Reading a charged site: a nanobody against a winged helix-turn-helix regulator

How does a binder hold a surface that is crowded with charge of both signs? The target is a winged helix-turn-helix transcriptional regulator from Gemmatimonadota, a member of a family best known for binding DNA. Every structure and outcome here is computed, and an experiment could disagree with any of these predictions about binding.

Target sequence: MSGVPVESESPHVKETARMLRCLGHPVRLCILDLLERRGELTVGEIHDALDLEQAAASQHLNLMRDRGILARRKEGVNAYYRIGDDRALKVLACIRSGQP

The site joins helices, strands and loops. Arg37, Arg38, Arg65, Arg72, Arg73, Lys74, Arg82 and Arg87 bring positive charge, while Glu36, Glu40, Glu45, Asp85 and Asp86 sit among them. Leu89 and Ala71 offer small greasy patches, and Gly68 and Gly84 offer surface with no side chain at all. A binder has to match charges without setting like against like, and still find something to pack on.

The binder is a nanobody, a single antibody domain, numbered here sequentially along its chain.

Starting binder sequence: EVQLQASGGGLVQAGGSLRLSCAASGSIFDNYLMAWYRQSPGKERELVAKSKKDYIFYADSVKGRFTISNDAAKNTVDLQMNSLKPEDTAVYYCNAYKLSRGYRDDDGNSVWGQGTQVTVSS

This is the structural model for those sequences.
Amino acid sequence: MSGVPVESESPHVKETARMLRCLGHPVRLCILDLLERRGELTVGEIHDALDLEQAAASQHLNLMRDRGILARRKEGVNAYYRIGDDRALKVLACIRSGQP
Amino acid sequence: EVQLQASGGGLVQAGGSLRLSCAASGSIFDNYLMAWYRQSPGKERELVAKSKKDYIFYADSVKGRFTISNDAAKNTVDLQMNSLKPEDTAVYYCNAYKLSRGYRDDDGNSVWGQGTQVTVSS
Repeated sequence: MSGVPVESESPHVKETARMLRCLGHPVRLCILDLLERRGELTVGEIHDALDLEQAAASQHLNLMRDRGILARRKEGVNAYYRIGDDRALKVLACIRSGQP
Repeated sequence: EVQLQASGGGLVQAGGSLRLSCAASGSIFDNYLMAWYRQSPGKERELVAKSKKDYIFYADSVKGRFTISNDAAKNTVDLQMNSLKPEDTAVYYCNAYKLSRGYRDDDGNSVWGQGTQVTVSS
């Protein structure tokens, strides 16, 4: 009679799990931490700060935007990324509160 | 639509204090991440502090010296700056960002106020 919990099937839980799977990557956590500290940055600023190839940084940023974690705005020829999801701020707070 | 007006800048000696205020023309407390940024001549704009109801973040360079606070009665976000140093000299800008889930290519989620000059002399 016991099956998969009904809450694990909900669209909200599935969407949240997808977001958390995206954050389960060291580079993407570093991007999140960097953007929390800096507010908003271009792809160039991010790949320089994290010592990444620009194409790799772009791929991570696009994935994080597609998952609703980051927001992008255009200013001239530059695209700026920032944290756009309240849940991402809460994840960072949880990670920091577990540090020694 | 939110519009922002920053004020409170001025000239102060090192070790002194200033209080900046960012007045908003609409409700800013439930859906907006409020922030202060600063920009020194020849440098990139940098985050100073940001806040919403259950979240506050400070840049390492200002921790312990600056306090960001919200005043619901005045609909303002204030930045109390203590123990000021010459390197705090900059134009200070307030920002309101609407946090939402969905497509995030809309520049209308972010609003900037005009800057206010802070000059710290030794």

At the start, its second loop (CDR2) faces Glu36, Arg37 and Asp86, and its long third loop (CDR3) runs along the strands and the loop around Gly84. Each step below edits the running best, which at first is this starting design.

Q: Take four edits at once: asparagine in place of Lys50, aspartate in place of Phe57, arginine in place of Ser100 and glutamate in place of Asp106. In the binder, Lys50 hydrogen-bonds through its side chain to the backbone of target Glu36 and packs there, and Phe57 packs on Glu36 and Arg37. Ser100 has slight contact with Gly84, and Asp106 with Arg72. What happens?

A: The set is predicted to be severely damaging, and the starting design remains the running best. The model no longer places the binder reliably, so there are no new contacts to read. Aspartate at 57 gives up an aromatic surface and brings negative charge towards Glu36, which may contribute, but four edits together cannot be separated.

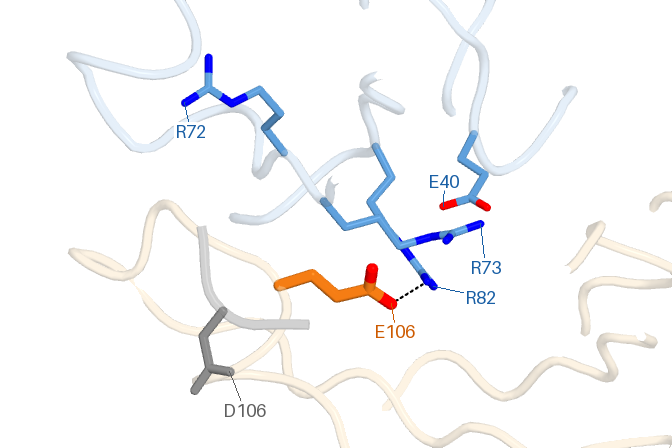
Glutamate in place of Asp106, near target residues Glu40, Arg72, Arg73 and Arg82; the old side chain is gray, the new one orange and the target's residues blue. Throughout, dashed lines are the polar contacts of just the one model drawn; the text follows the consensus of the predictions, so the two can differ.

Q: Now a single edit in CDR3, glutamate in place of Asp105. The aspartate forms salt bridges with target Arg65 and Arg72. Does one more carbon in the side chain matter?

A: It is predicted to be tolerated, with no real change, so the running best stays put. Yet the salt bridges are gone from the model, and Glu105 only brushes Ala71. The likely inference is that these salt bridges, for all their appeal on paper, are not decisive in this design.

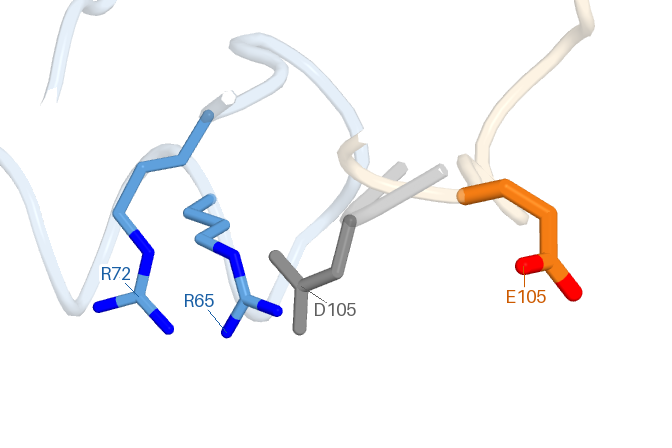
Glutamate in place of Asp105, with target residues Arg65 and Arg72.

Q: Next come tyrosine in place of Phe57 and threonine in place of Ser100. Phe57 lies in CDR2 against Glu36 and Arg37, while Ser100 in CDR3 makes light contact with Gly84. Both edits are modest. Do they move anything?

A: Together they are predicted to stabilize the complex, and both are carried into the new running best. Tyr57 packs on the same two residues, and Thr100 touches Gly84 as lightly as the serine did. A tyrosine keeps the ring and adds a polar hydroxyl, which may suit charged neighbours better, though this step alone cannot say which edit helps.

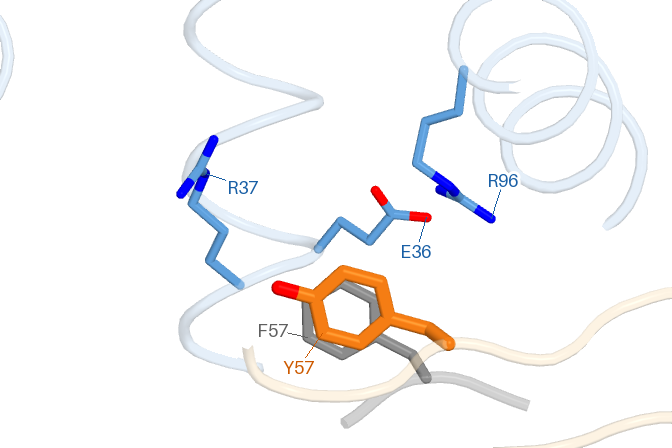
Tyrosine in place of Phe57, with target residues Glu36, Arg37 and Arg96.

Q: What of glutamate in place of Asn95 together with leucine in place of Tyr103? Both are in CDR3. Asn95 has only slight contact with target Arg82, and Tyr103 only slight contact with Gly68.

A: The pair is predicted to destabilize the complex strongly, and the running best is unchanged. No dependable placement remains. An acid near Arg82 looks sensible by charge, so the contacts do not explain this result, and the two edits are not yet separated.

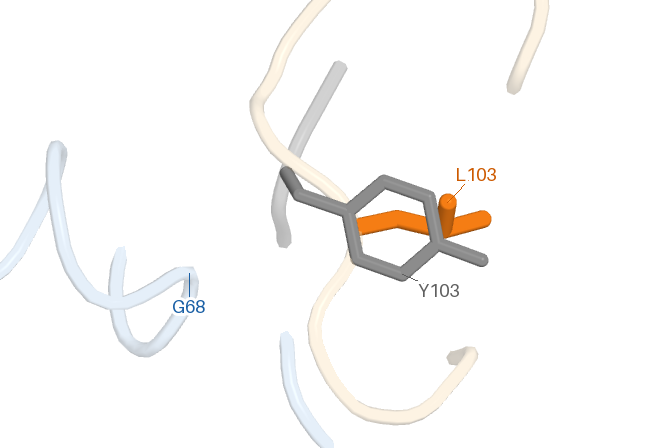
Leucine in place of Tyr103, near target residue Gly68.

Q: Consider aspartate in place of Gly102 and phenylalanine in place of Tyr103. Gly102 lies lightly against target Gly68, Leu70, Gly84 and Asp85; Tyr103 grazes Gly68. Can this stretch of CDR3 accept them?

A: Apparently not: the prediction is severe damage, and neither edit is kept. Again the model offers no pose to trust. One plausible reason is size, since Gly102 has no side chain and any replacement must find room beside the target, but Phe103 may share the blame.

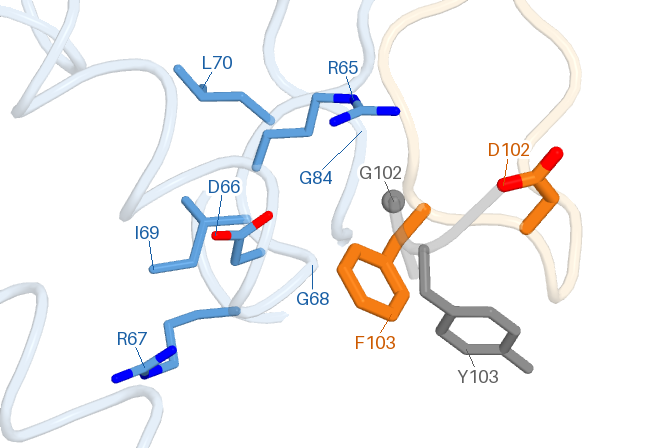
Phenylalanine in place of Tyr103 and aspartate in place of Gly102, laid onto the earlier design's pose, with target residues Arg65 to Leu70 and Gly84.

Q: Lysine in place of Arg104 swaps one positive side chain for another. The arginine, in CDR3, holds no lasting contact with the target in the running best. Would a lysine find one?

A: It does, yet the edit is predicted to be merely tolerated, and Arg104 stays. Lys104 gains a hydrogen bond from its backbone to Arg65 and packs on Arg65 and Asp66. Perhaps the like charges of Lys104 and Arg65 offset what the new contacts offer.

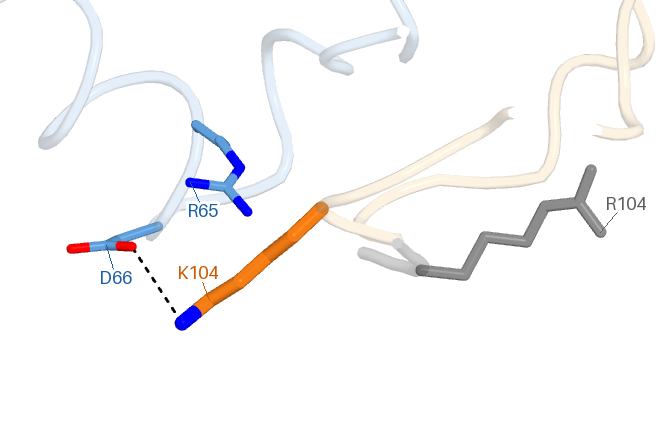
Lysine in place of Arg104, with the old binder laid onto the new pose and target residues Arg65 and Asp66.

Q: Two edits in different loops: phenylalanine in place of Tyr57, and tyrosine in place of Gly102. Tyr57 packs on Glu36 and Arg37, and Gly102 lies lightly against Gly68, Leu70, Gly84 and Asp85. What does the combination do?

A: It is predicted to be highly damaging, so the running best holds. The binder's placement becomes unreliable. A large ring where glycine had none may crowd the loop, but to weigh that fairly we need the other edit by itself.

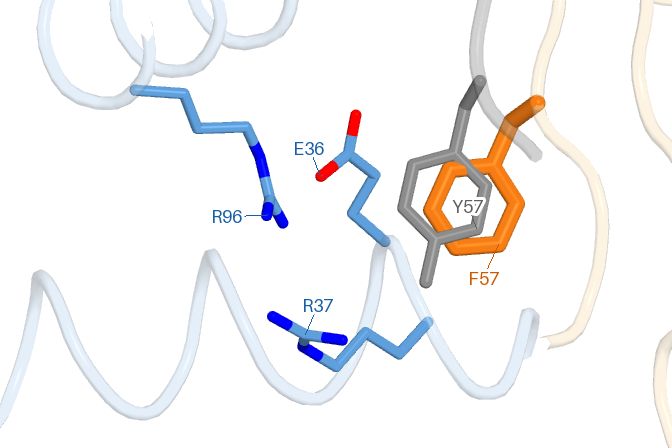
Phenylalanine in place of Tyr57, with target residues Glu36, Arg37 and Arg96.

Q: So here it is by itself: phenylalanine in place of Tyr57, with Gly102 untouched. The tyrosine packs on Glu36 and Arg37. How much does a single hydroxyl count for?

A: Enough to notice. The edit is predicted to destabilize the complex, plainly though not drastically, and Tyr57 stays. Phe57 packs on the same two residues, so the lost polarity is the likely reason. The comparison also tells us that Tyr102 added harm of its own in the step before.

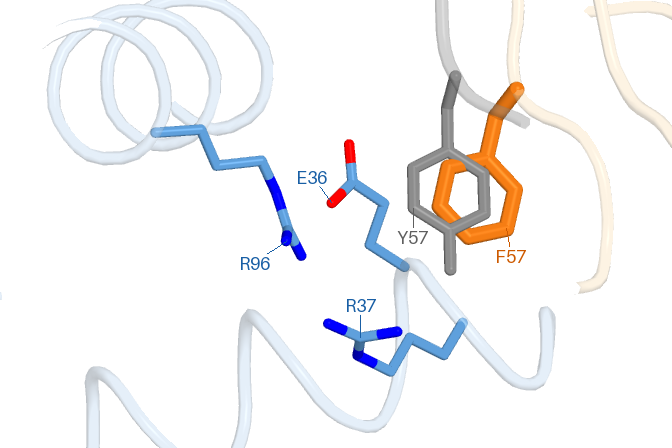
Phenylalanine in place of Tyr57 as a single edit, with target residues Glu36, Arg37 and Arg96.

Q: Arg101 in CDR3 seems awkwardly placed. It packs on target Arg87, a like charge, while its backbone pairs with the backbone of Gly84. Would tyrosine in place of Arg101 relieve the tension?

A: The prediction is large damage, and the arginine is retained. No trustworthy pose survives. Asp85 and Asp86 lie beside Arg87, so the positive charge probably earns its place through these acids, which a neutral tyrosine cannot answer in the same way.

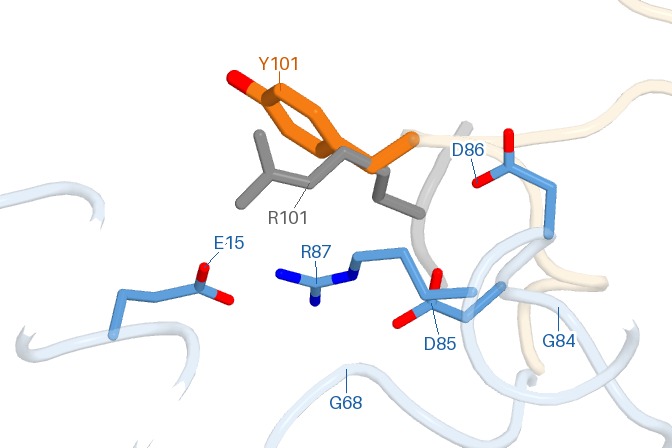
Tyrosine in place of Arg101, laid onto the earlier design's pose, with target residues including Gly84, Asp85, Asp86 and Arg87.

Q: Return to position 105, now with asparagine in place of Asp105 and asparagine in place of Ser110. Asp105 forms a salt bridge with Arg65, and Ser110 lightly touches Arg82. What if the negative charge goes altogether?

A: The pair is predicted to be tolerated, with the outcome about level, and the running best is not replaced. Asn105 packs on Arg73, while Asn110 makes slight contact with Glu40, Arg73 and Arg82. As with glutamate, losing the salt bridge costs little here, perhaps because a polar side chain still suits this charged surface.

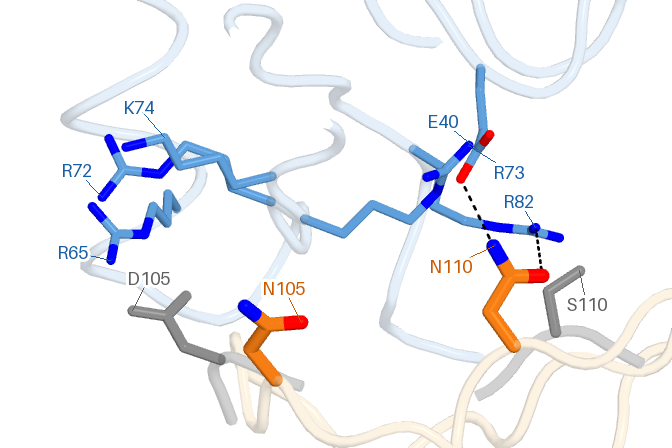
Asparagine in place of Asp105 and of Ser110, with target residues including Arg65, Arg73 and Arg82.

Q: Leucine in place of Tyr103 comes back, this time alone, with Asn95 left as it is. The tyrosine only skims Gly68. What should we expect?

A: Alone, the edit is predicted to be advantageous, and Leu103 enters the new running best. Leu103 has no lasting contact with the target, so the contacts do not explain the gain. The comparison does shift suspicion for the earlier failure onto glutamate at 95, since leucine at 103 does well without it.

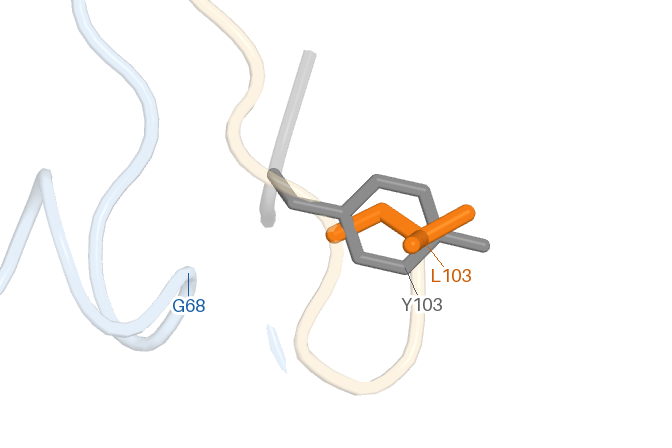
Leucine in place of Tyr103 as a single edit, near target residue Gly68.

Q: Four edits next: phenylalanine in place of Leu33, tryptophan in place of Tyr55, proline in place of Gly102 and isoleucine in place of Leu103. Leu33, in the first loop, packs on target Leu89. Tyr55 hydrogen-bonds to Glu36 and packs on Glu36 and Leu89. Gly102 skims Gly68, and Leu103 has no steady partner. Does more bulk help?

A: Severe damage is predicted, and all four edits are dropped. The pose is lost with them. Tryptophan is larger than tyrosine and lacks its hydroxyl, which may disturb the contact with Glu36, but no single edit can be held responsible.

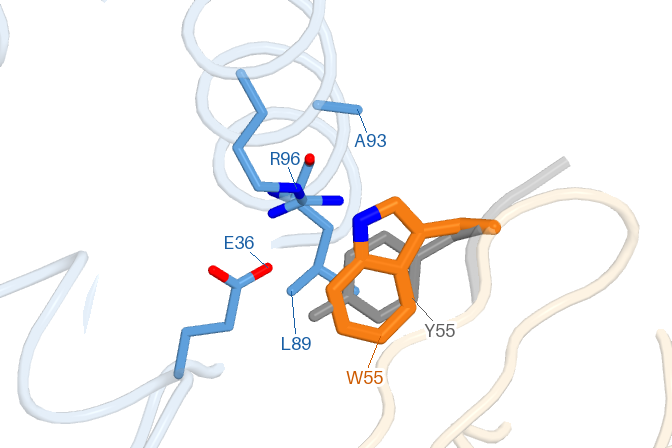
Tryptophan in place of Tyr55, laid onto the earlier design's pose, with target residues Glu36, Leu89, Ala93 and Arg96.

Q: Can a smaller greasy residue do the work of a larger one? Valine in place of Leu99 tests it. The leucine, in CDR3, packs on Gly84 and Asp86.

A: The swap is predicted to be damaging, to a plain degree, so Leu99 remains. Val99 packs on Gly84, Asp85 and Asp86, and Arg104 gains packing and a backbone hydrogen bond to Arg65, plus backbone pairing with Arg72. Leu33, however, loses its packing on Leu89. The shorter side chain probably fills the space less well, despite the longer list of contacts.

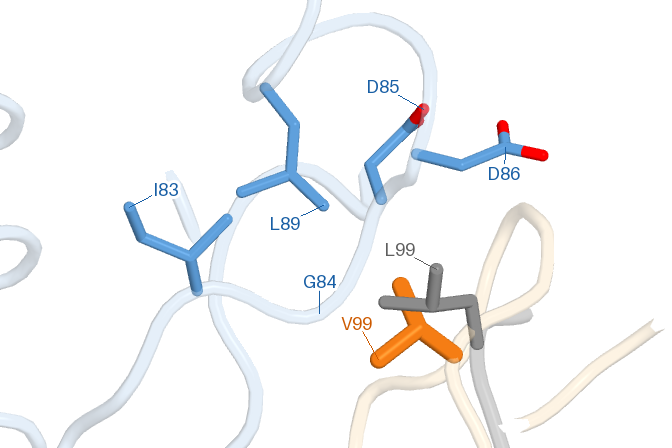
Valine in place of Leu99, with target residues Ile83, Gly84, Asp85, Asp86 and Leu89.

Q: What about aspartate in place of Tyr97 with phenylalanine in place of Arg101? Tyr97 packs on Arg82. Arg101 forms a salt bridge with Asp86 and also packs on Arg87, despite the like charge.

A: This pair is predicted to be strongly destabilizing, and the running best stands. The model cannot settle the binder on the site. Phenylalanine, like tyrosine before it, removes the positive charge that faces Asp86, a likely part of the trouble; what Asp97 contributes remains unknown.

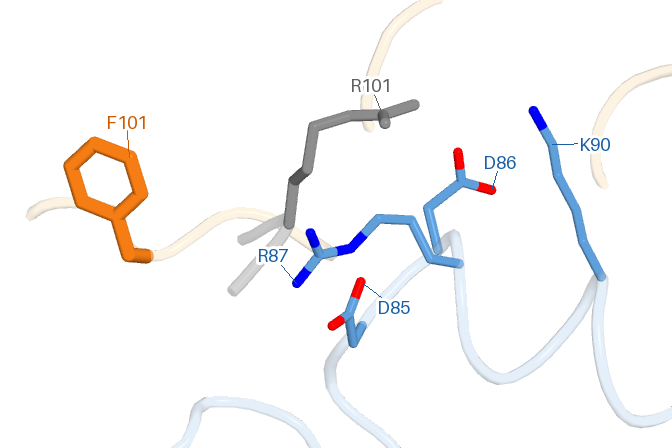
Phenylalanine in place of Arg101, laid onto the earlier design's pose, with target residues Asp85, Asp86, Arg87 and Lys90.

Q: Now glutamine in place of Tyr55, phenylalanine in place of Tyr97, methionine in place of Leu103 and histidine in place of Asp105. Tyr55 bonds to and packs on Glu36, and also packs on Leu89. Tyr97 packs on Arg82, Asp105 on Ala71, and Leu103 on nothing steady. Is there any slack left?

A: Not for this set, which is predicted to do heavy damage and is set aside. No reliable contacts remain to compare. Glutamine can still hydrogen-bond but has no ring to lay on Leu89, a possible factor among four that stay tangled.

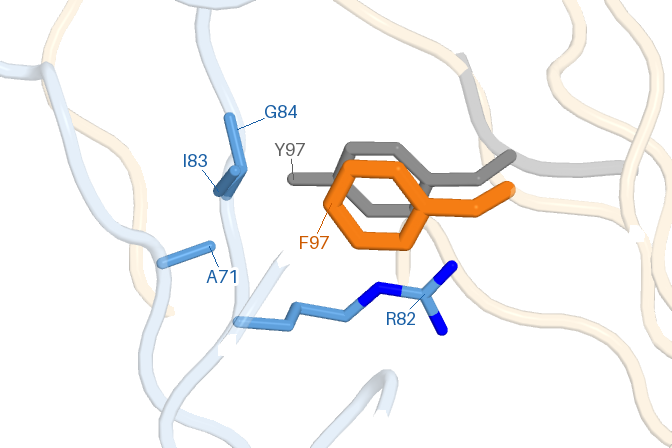
Phenylalanine in place of Tyr97, with target residues Ala71, Arg82, Ile83 and Gly84.

Q: Phenylalanine in place of Tyr57 appears again, now with isoleucine in place of Leu103. Tyr57 packs on Glu36 and Arg37; Leu103 has no settled contact. Could the second edit make up for the first?

A: It does not: the pair is predicted to be damaging, plainly but not extremely, and both residues revert. Phe57 keeps the old packing, Ile103 brushes Leu70 and Ala71, and Arg104 packs on Arg65. The missing hydroxyl at 57 is again a fair suspect, as it was when tested alone, while the share of Ile103 is unresolved.

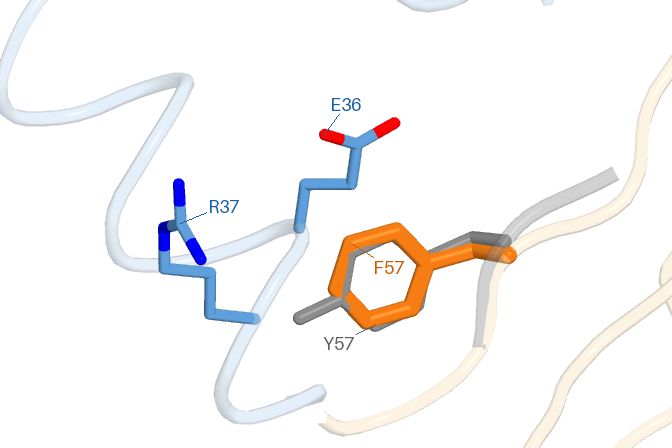
Phenylalanine in place of Tyr57, with target residues Glu36 and Arg37.

Q: Tyrosine in place of Asp106 offers the strands a broad ring. The aspartate, in CDR3, forms a salt bridge with Arg65. Is the trade worthwhile?

A: The contacts say yes, but the outcome says no: the edit is predicted to be severely damaging, and Asp106 stays. Tyr106 hydrogen-bonds to Glu40, packs on Ala71, Arg72, Arg73 and Arg82, and pairs with the backbone of Arg72. Leu47 also gains packing on Arg37, and Arg104 gains contact with Arg65. Perhaps so large a side chain strains the loop more than its contacts repay.

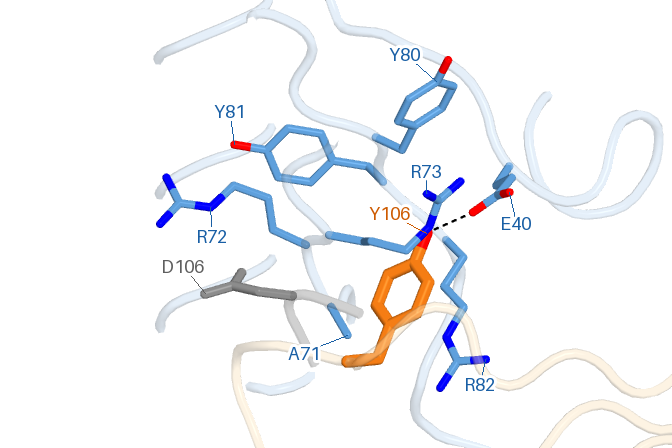
Tyrosine in place of Asp106, with the old binder laid onto the new pose and target residues including Glu40, Arg72, Arg73 and Arg82.

Q: Consider tyrosine in place of Lys52, serine in place of Tyr97, glycine in place of Asp106 and asparagine in place of Asp107. Lys52 packs on Asp86, Tyr97 packs on Arg82, Asp106 holds a salt bridge with Arg65, and Asp107 lightly touches Arg72 and Arg73. Two acids and a lysine disappear. What follows?

A: The set is predicted to be advantageous, and all four edits join the running best. Tyr52 packs on Asp86 and Leu89, and Ser97 still packs on Arg82. Gly106 and Asn107 touch the strands only lightly. Elsewhere, Leu47 packs on Arg37 and Arg38, and the backbone of Lys98 hydrogen-bonds to Arg82. An aromatic ring over Leu89 is a likely benefit, but the gain belongs to the group.

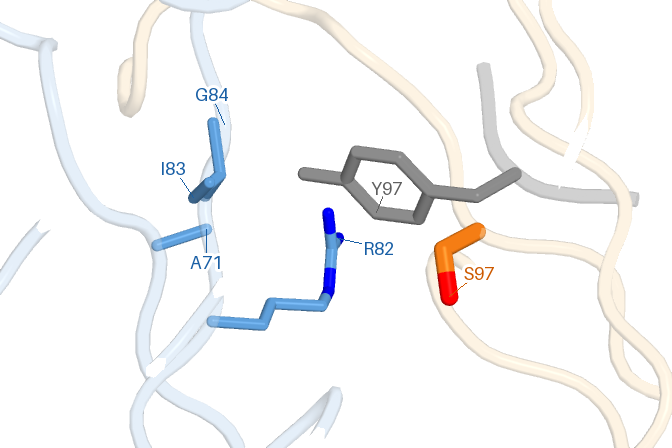
Serine in place of Tyr97, with target residues Ala71, Arg82, Ile83 and Gly84.

Q: Finally, aspartate in place of Lys98 and glutamine in place of Asp105. Lys98 hydrogen-bonds to Arg82 through its backbone. Asp105 forms a salt bridge with Arg65, and its side chain hydrogen-bonds to the backbone of Arg72. Is position 105 still forgiving?

A: This pair is predicted to be severely damaging, and the running best survives intact. The pose is no longer dependable. Milder results at 105 in earlier backgrounds cast some suspicion on Asp98, but the contacts do not settle it, and Asp105 may matter more in this design.

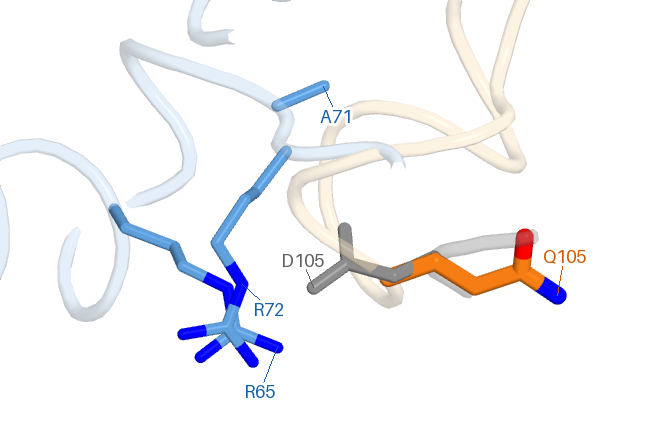
Glutamine in place of Asp105, laid onto the earlier design's pose, with target residues Arg65, Ala71 and Arg72.

The overall best is therefore the design that carries Tyr52, Tyr57, Ser97, Thr100, Leu103, Gly106 and Asn107. It is predicted to be far better than the start, with moderate confidence in its modelled interface.

Final binder sequence: EVQLQASGGGLVQAGGSLRLSCAASGSIFDNYLMAWYRQSPGKERELVAKSYKDYIYYADSVKGRFTISNDAAKNTVDLQMNSLKPEDTAVYYCNASKLTRGLRDGNGNSVWGQGTQVTVSS

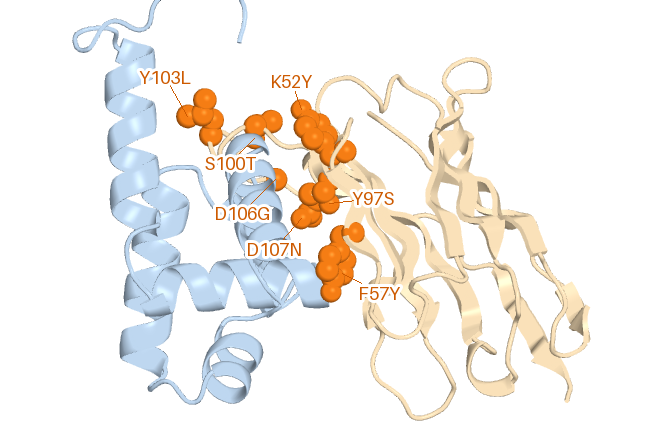
The whole final complex, with the target in pale blue, the binder in pale orange and the side chains that differ from the start as orange spheres.

What, then, does this target want from a binder? The predictions favor an aromatic, polar CDR2. Tyrosine at 57, against Glu36 and Arg37, has the clearest support, because removing its hydroxyl alone does harm. Tyr52 and Tyr55 reach Leu89, and Tyr55 and Lys50 also bond with Glu36, though none of these three is tested alone.

In CDR3, the predictions favor arginine at 101, near Asp85 and Asp86, and leucine rather than valine at 99, against Gly84 and Asp86. They favor leucine over tyrosine at 103, for reasons the contacts leave open. Position 102 looks best as glycine: every set that replaces it fails, and tyrosine there clearly adds harm. Position 106 rejects tyrosine, while glycine arrives within a successful group. Position 105 tolerates glutamate alone and asparagine alongside Asn110, but fails in larger or later combinations, so keeping aspartate is the cautious choice.

What is best avoided? The predictions speak against neutral aromatics at 101, added bulk at 102 and glutamate at 95, even with Arg82 nearby. They also warn against counting contacts: Val99 and Tyr106 both gain them and still lose. On this surface, a side chain that fits its place appears to be worth more than one that merely touches more of the target.